# Editing a minibinder against a Cellvibrionaceae DNA methyltransferase

Our target is a DNA methyltransferase from Cellvibrionaceae, or possibly one domain of it.

Target sequence: MTLPSSLAPFSQRVITLLQSVPYGRVATYGAIAAAAGSPRAARQVVRLLHACSDKYQLPWHRIVNRDGEIVLSDEASRWRQARLLEAEGVSVDARGRVDLPRFGWQPPG

Starting binder, 70 residues: SEEEFLAAFSSILESMSLEELERFYNAFLAALPQSDDDGGGEDERVLRLEIRMLKIFVEVYEEKEAAAAQ

Predicted starting complex, target first:
Amino acid sequence: MTLPSSLAPFSQRVITLLQSVPYGRVATYGAIAAAAGSPRAARQVVRLLHACSDKYQLPWHRIVNRDGEIVLSDEASRWRQARLLEAEGVSVDARGRVDLPRFGWQPPG
Amino acid sequence: SEEEFLAAFSSILESMSLEELERFYNAFLAALPQSDDDGGGEDERVLRLEIRMLKIFVEVYEEKEAAAAQ
Repeated sequence: MTLPSSLAPFSQRVITLLQSVPYGRVATYGAIAAAAGSPRAARQVVRLLHACSDKYQLPWHRIVNRDGEIVLSDEASRWRQARLLEAEGVSVDARGRVDLPRFGWQPPG
Repeated sequence: SEEEFLAAFSSILESMSLEELERFYNAFLAALPQSDDDGGGEDERVLRLEIRMLKIFVEVYEEKEAAAAQ
């Protein structure tokens, strides 16, 4: 747990779910939002991931949008993600996209 | 400027108690636009500013929480 339990419970559920994405798998921002109890709040997951990633050592490279790409990325971040994912056995295509049918993970809930 | 805004925002948060910060956080999150759009097609500048504000909040909150626990 990375945020105090007295703060918004949705934020805590999101952080916990982000920390739980398995090695060698990816999840979408929308799937995390739905599992945290607010299926229409994918953008909030984006905000929390980027705001908390460094602080709580979140596996940001394993979180992608519905097209299989990271959000708010520059060229260096896309390159770094691809290297991290390929080291985990997750293929990244020439456009920087992950094959969600193959590598996608559905969070519990 | 954005830097002056963020400095003022930080100063305001630093003046708050933990209880005030918790209420502010909940109100701030509730005010942010909710969307199932996961990052395509909106003004990235606004989204990046929102993220910077959240980073500042988390840092201030944790510093105050740590100080209160001593």

The site includes the target's helical stretch from A42 to Y56, its N-terminal region, and loops around R40 and L72. The binder meets it with helix 2, helix 3 and the loop between them. All structures and binding changes here are computed predictions, not observations.

Each candidate is made from, and compared with, the parent sequence, meaning the best design so far. Residues belong to the binder unless assigned to the target.

## S35A/G39D

In the loop, S35 makes backbone hydrogen bonds with target R40, A42 and R43, while G39 grazes target R43 and V71. Are these edits expected to increase affinity?

No, little change is expected, and the parent sequence stays. A35 keeps the bonds to target A42 and R43, which need no serine hydroxyl, and D39 only skims the surface.

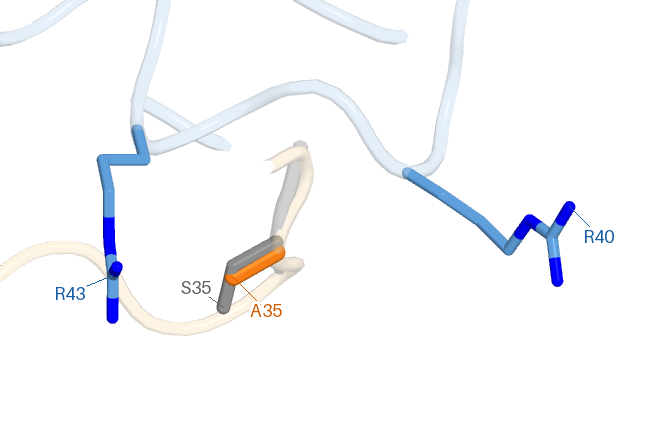
S35A beside target R40 and R43, with the old side chain gray, the new one orange and target residues blue. Only one of the repeated predictions is pictured each time, with dashes for its possible hydrogen bonds; the text goes by what most predictions agree on, which may be fewer bonds.

## I51Q/K55T

On helix 3, I51 rests against target R47, H50 and A51, and K55 against target A51. True or false: this pair would boost predicted affinity.

False; predicted affinity falls sharply, and the binder cannot be placed reliably. A polar glutamine may suit I51's packed position poorly, though either edit could contribute.

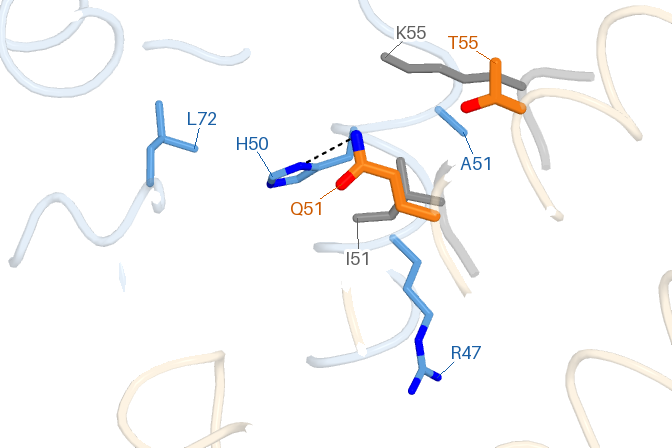
I51Q/K55T with target R47, H50, A51 and L72.

## E42N/E62L

Loop residue E42 forms a salt bridge with target R43. On helix 3, E62 pairs with target K55 and hydrogen-bonds to target Y56. We need a binder at least as good as the parent sequence; does this candidate clear that bar?

Yes, it is predicted to surpass it, and becomes the parent sequence. N42 has no stable partner, L62 just brushes target Y56, and binder K55 gains a salt bridge to target D54. With so much lost, the contacts do not readily explain the gain.

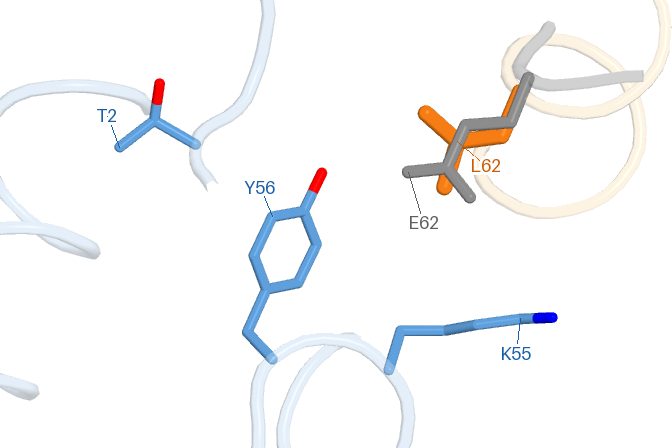
E62L with target T2, K55 and Y56.

## S35N/I51L

S35 holds the target backbone around R43, and I51 sits against target R47, H50 and A51. What is your view: do these edits make the modelled binder stick better?

No, predicted binding is far worse, with no dependable bound structure. Leucine is also hydrophobic, so isoleucine's branching may matter, but S35N could share the blame.

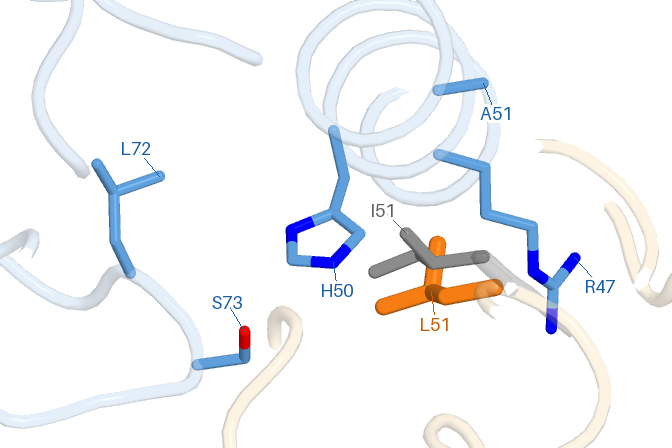
I51L with target R47, H50, A51, L72 and S73.

## D38N/L62R

Loop residue D38 touches target Y29 and N65 and bonds to the backbone of target R66; L62 grazes target Y56. Should we expect higher affinity?

No, a decrease is expected. R62 reaches target M1 and Y56, N38 switches to target R43, and S35 loses its backbone bonds. The loop shift may be costly, or arginine may be unsuitable at 62.

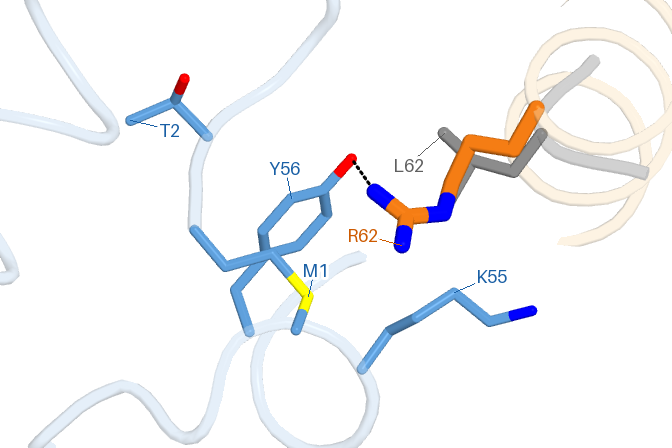
L62R with target M1, T2, K55 and Y56.

## D38N/K55A

D38 lies against target Y29 and N65, while K55 touches target A51 and pairs with target D54. True or false: removing both charges would raise predicted affinity.

False; it stays about level in the prediction, and neither edit is kept. N38 only grazes target R43, and A55 still touches target A51. S35 again loses its backbone bonds, but a new one from Q34 to target R43 may compensate.

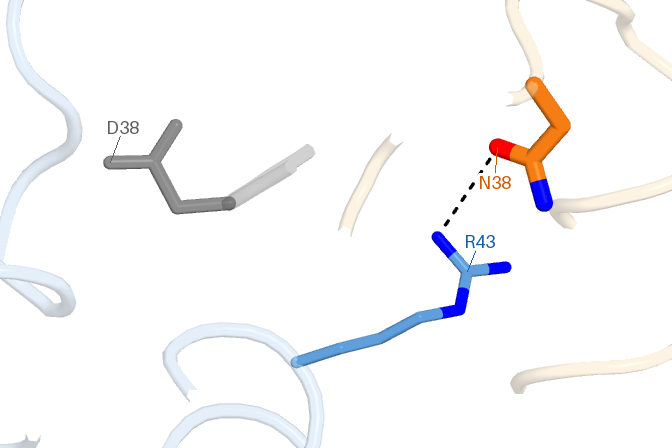
D38N near target R43, with the old binder laid onto the new pose.

## L29N/L47Q

L29 on helix 2 lightly touches target A8, S11 and Q44. L47 on helix 3 nestles among target R43, R47 and L72. Does this candidate at least match the parent sequence?

No, it is predicted to fall far short. N29 hydrogen-bonds to target Q44, but Q47 makes only glancing contact, and E44 and R48 leave target L72. Losing hydrophobic packing at 47 probably loosens this end of helix 3.

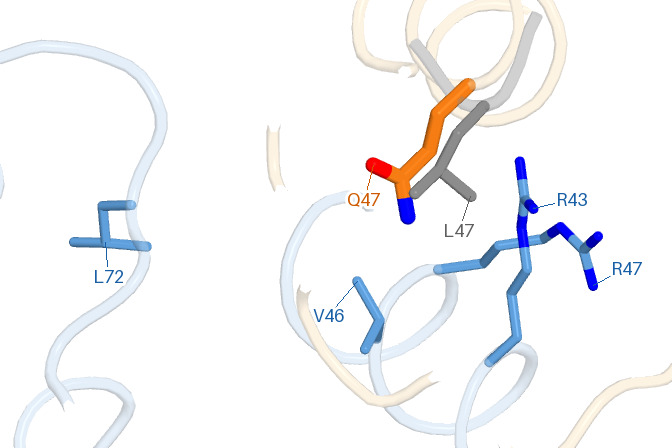
L47Q with target R43, V46, R47 and L72.

## R48M/K55S

On helix 3, R48 leans on target L72, and K55 pairs with target D54. Would you expect these edits to tighten binding?

No, predicted binding stays roughly where it was, and the parent sequence stands. M48 skims target S73, while S55 touches target A51 and hydrogen-bonds to target K55, perhaps offsetting the lost salt bridge.

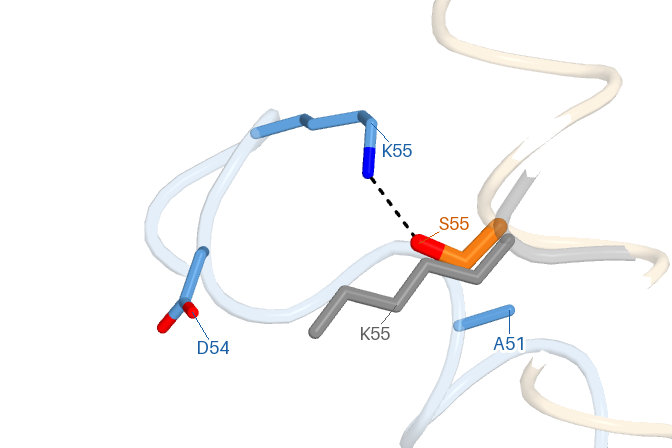
K55S with target A51, D54 and K55.

## S35G/Y61L

S35 bonds to the target backbone, and Y61, late in helix 3, covers target P4 and L7. Is this pair expected to increase affinity?

No, no real change is expected, so it is not carried forward. L61 makes only light contact, but G35 preserves the backbone bonds, suggesting again that serine's side chain is dispensable.

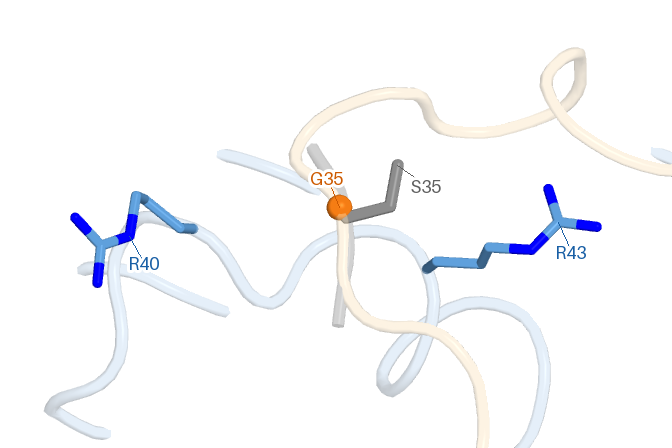
S35G with target R40 and R43.

## D37A/L54R

Loop residue D37 forms a salt bridge with target R43, and L54 on helix 3 fits against target R47, L48 and A51. True or false: these edits would boost predicted affinity.

False; computed affinity drops steeply, and no trustworthy pose emerges. Arginine would put positive charge into a hydrophobic contact beside target R47, although losing D37's salt bridge may also hurt.

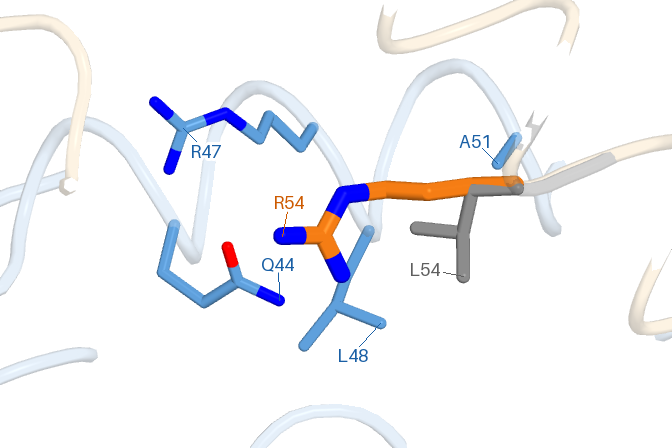
L54R with target Q44, R47, L48 and A51, the variant laid onto the earlier design's pose.

## L29F/D38L

L29 only brushes target A8, S11 and Q44, while D38 meets target Y29, N65 and R66. Does this candidate clear the bar set by the parent sequence?

Yes, it is predicted to bind better, and both edits are carried forward. The backbone of F29 bonds to target Q44, and L38 settles among target Y29, A42, R43, V46 and V71. That largely hydrophobic patch plausibly prefers leucine to aspartate, though the edits are not tested separately.

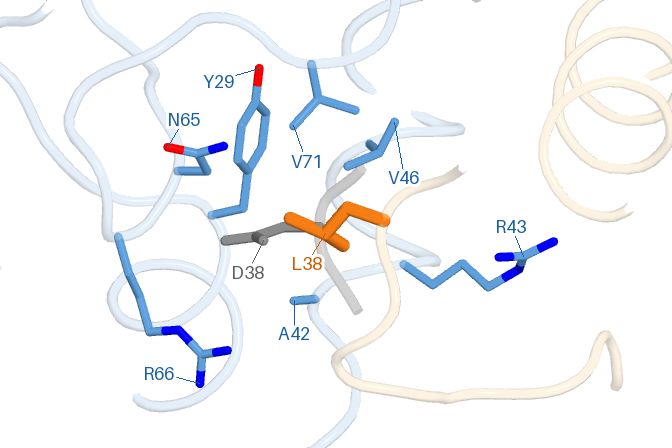
D38L with target Y29, A42, R43, V46, N65, R66 and V71.

## E50L/L62P

On helix 3, E50 forms a salt bridge with target R47, and L62 now rests on target K55 and Y56. Do you think the modelled binder sticks better with these edits?

No, predicted binding is much worse, and its placement becomes uncertain. Proline probably disrupts the helix, and leucine cannot balance the charge of target R47; either could be responsible.

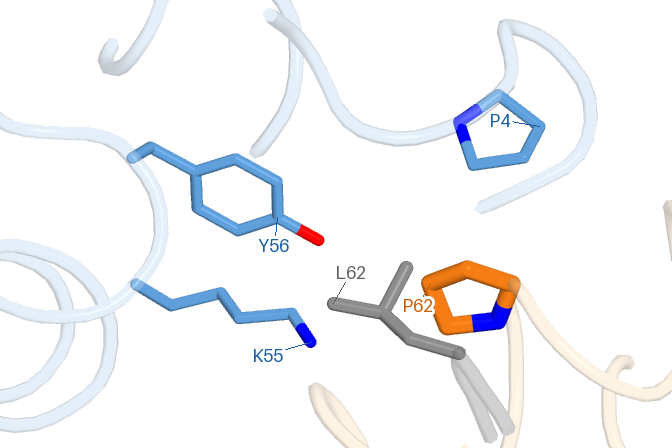
L62P with target P4, K55 and Y56.

## I51L/L54V

I51 contacts target R47 and H50, and L54 contacts target R47, L48 and A51. Are these conservative edits expected to increase affinity?

No, a large decrease is expected, without a reliable complex. Both side chains remain hydrophobic, which suggests that this surface also selects for shape.

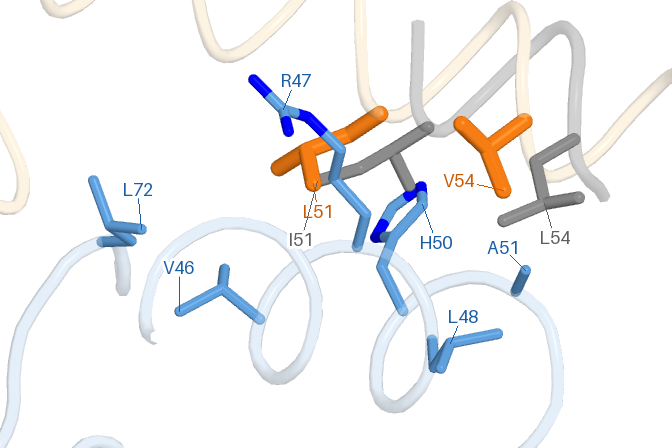
I51L/L54V with target V46, R47, L48, H50, A51 and L72.

## R48I/L54W

R48 lies on target L72, and L54 against target R47, L48 and A51. True or false: this pair would strengthen predicted binding.

False; predicted binding weakens greatly, leaving no credible pose. Tryptophan may be too bulky here. Position 48 accepts methionine in an earlier candidate, but isoleucine could behave differently.

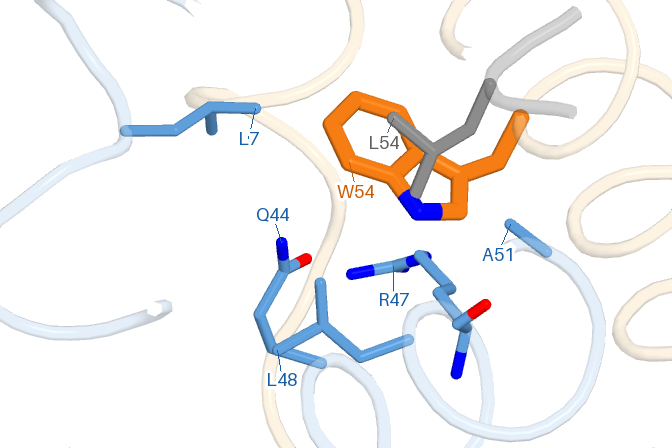
L54W with target L7, Q44, R47, L48 and A51.

## L38D/E44K

L38 occupies the patch around target Y29 and V46, and E44, early in helix 3, touches target L72. Is this candidate at least as good as the parent sequence?

No, it is predicted to fall short. D38 forms a salt bridge with target R66 but leaves target V46 and V71, and K44 finds no steady partner. L47 and R48 also lose target L72, so lost packing probably outweighs the new charge pair.

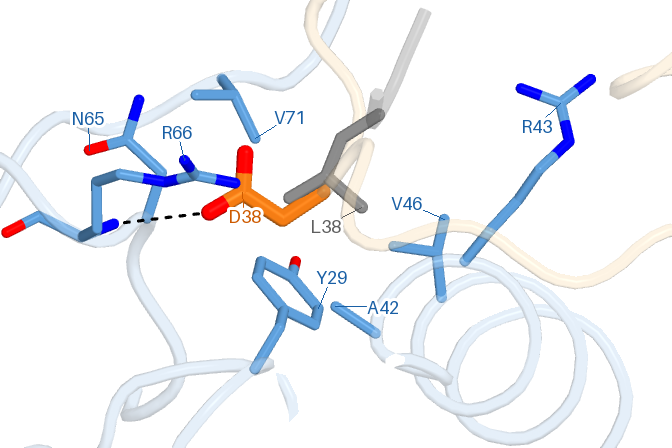
L38D with target Y29, A42, R43, V46, N65, R66 and V71.

## L38D/L47Y

L38 fills the same patch, while L47 sits among target R43, R47 and L72. What would you predict: does this combination stick better?

No, modelled binding is far worse. D38 returns to target N65 and R66, and Y47 meets target R43 and V46 but misses target R47 and L72. Since the previous candidate shares L38D, the larger loss suggests that tyrosine fits poorly at 47.

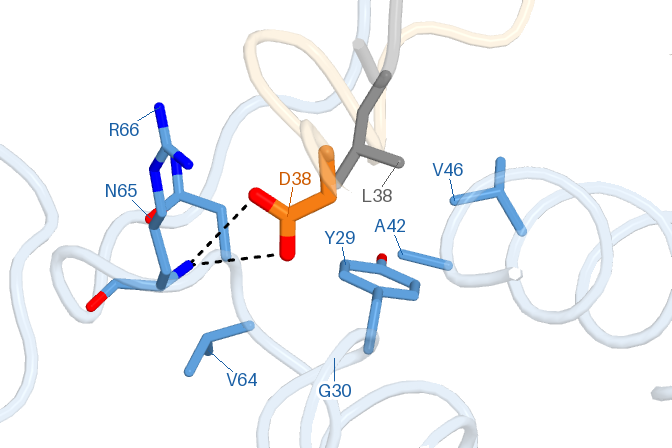
L38D with target Y29, G30, A42, V46, V64, N65 and R66.

## L38V/F57V

L38 touches target Y29, A42, R43, V46 and V71, whereas F57 on helix 3 has no lasting target contact. Is shrinking both expected to increase affinity?

Yes, an increase is expected, and this becomes the parent sequence. V38 keeps those partners except target R43, and V57 still has none. F29 now presses against target F10, Q44 and L48, so the smaller side chains may let helix 2 seat more closely; neither edit can be credited alone.

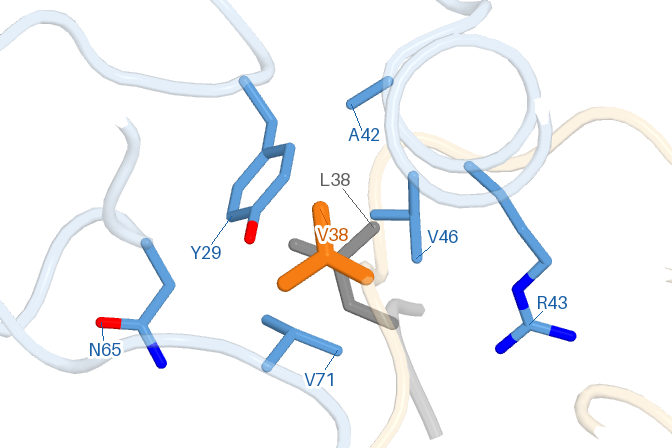
L38V with target Y29, A42, R43, V46, N65 and V71.

## N26Y/K55R

N26 on helix 2 hydrogen-bonds to the backbone of target A8, and K55 pairs with target D54. True or false: these edits would boost predicted affinity.

False; predicted affinity goes down. Y26 has no steady contact, and R55 trades the salt bridge for a bond to the backbone of target H50. Earlier candidates lose that bridge without evident cost, making N26Y the likelier cause.

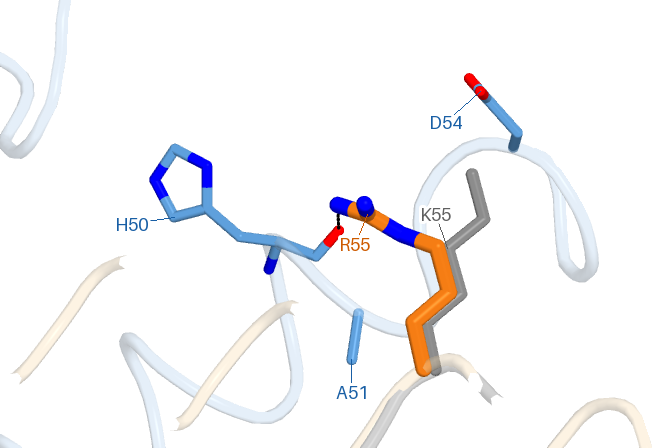
K55R with target H50, A51 and D54.

## What this target wants

The best design carries L29F/D38V/E42N/F57V/E62L and is predicted to bind far better than the start, with a confidently modelled interface.

Final sequence: SEEEFLAAFSSILESMSLEELERFYNAFFAALPQSDDVGGGNDERVLRLEIRMLKIVVEVYLEKEAAAAQ

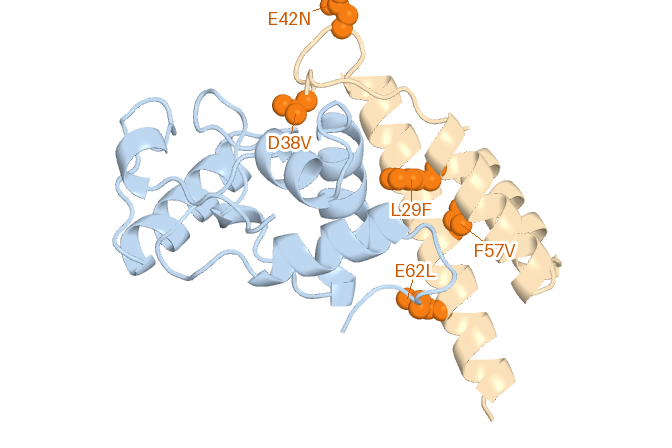
The final complex, with the target pale blue, the binder pale orange and side chains that differ from the start as orange spheres.

The predictions favor an aliphatic core of L47, I51 and L54 against the target helix around R47 and A51, with E50 balancing target R47. Every candidate that alters this core fares far worse, even with conservative replacements, although edits always come in pairs.

Around the core, they favor valine or leucine at 38, facing target Y29, V46 and V71, and a small residue at 35, where the backbone does the bonding. On helix 2, the favored design sets aromatic F29 against target F10 and L48 and keeps the hydrogen bonds of Y25 and N26. Positions 48, 55 and 61 appear more forgiving, and the salt bridges from 42 and 62 dispensable.

The predictions argue against polar, oversized or reshaped side chains in the core, aspartate at 38 and, less certainly, tyrosine at 26 or proline within helix 3.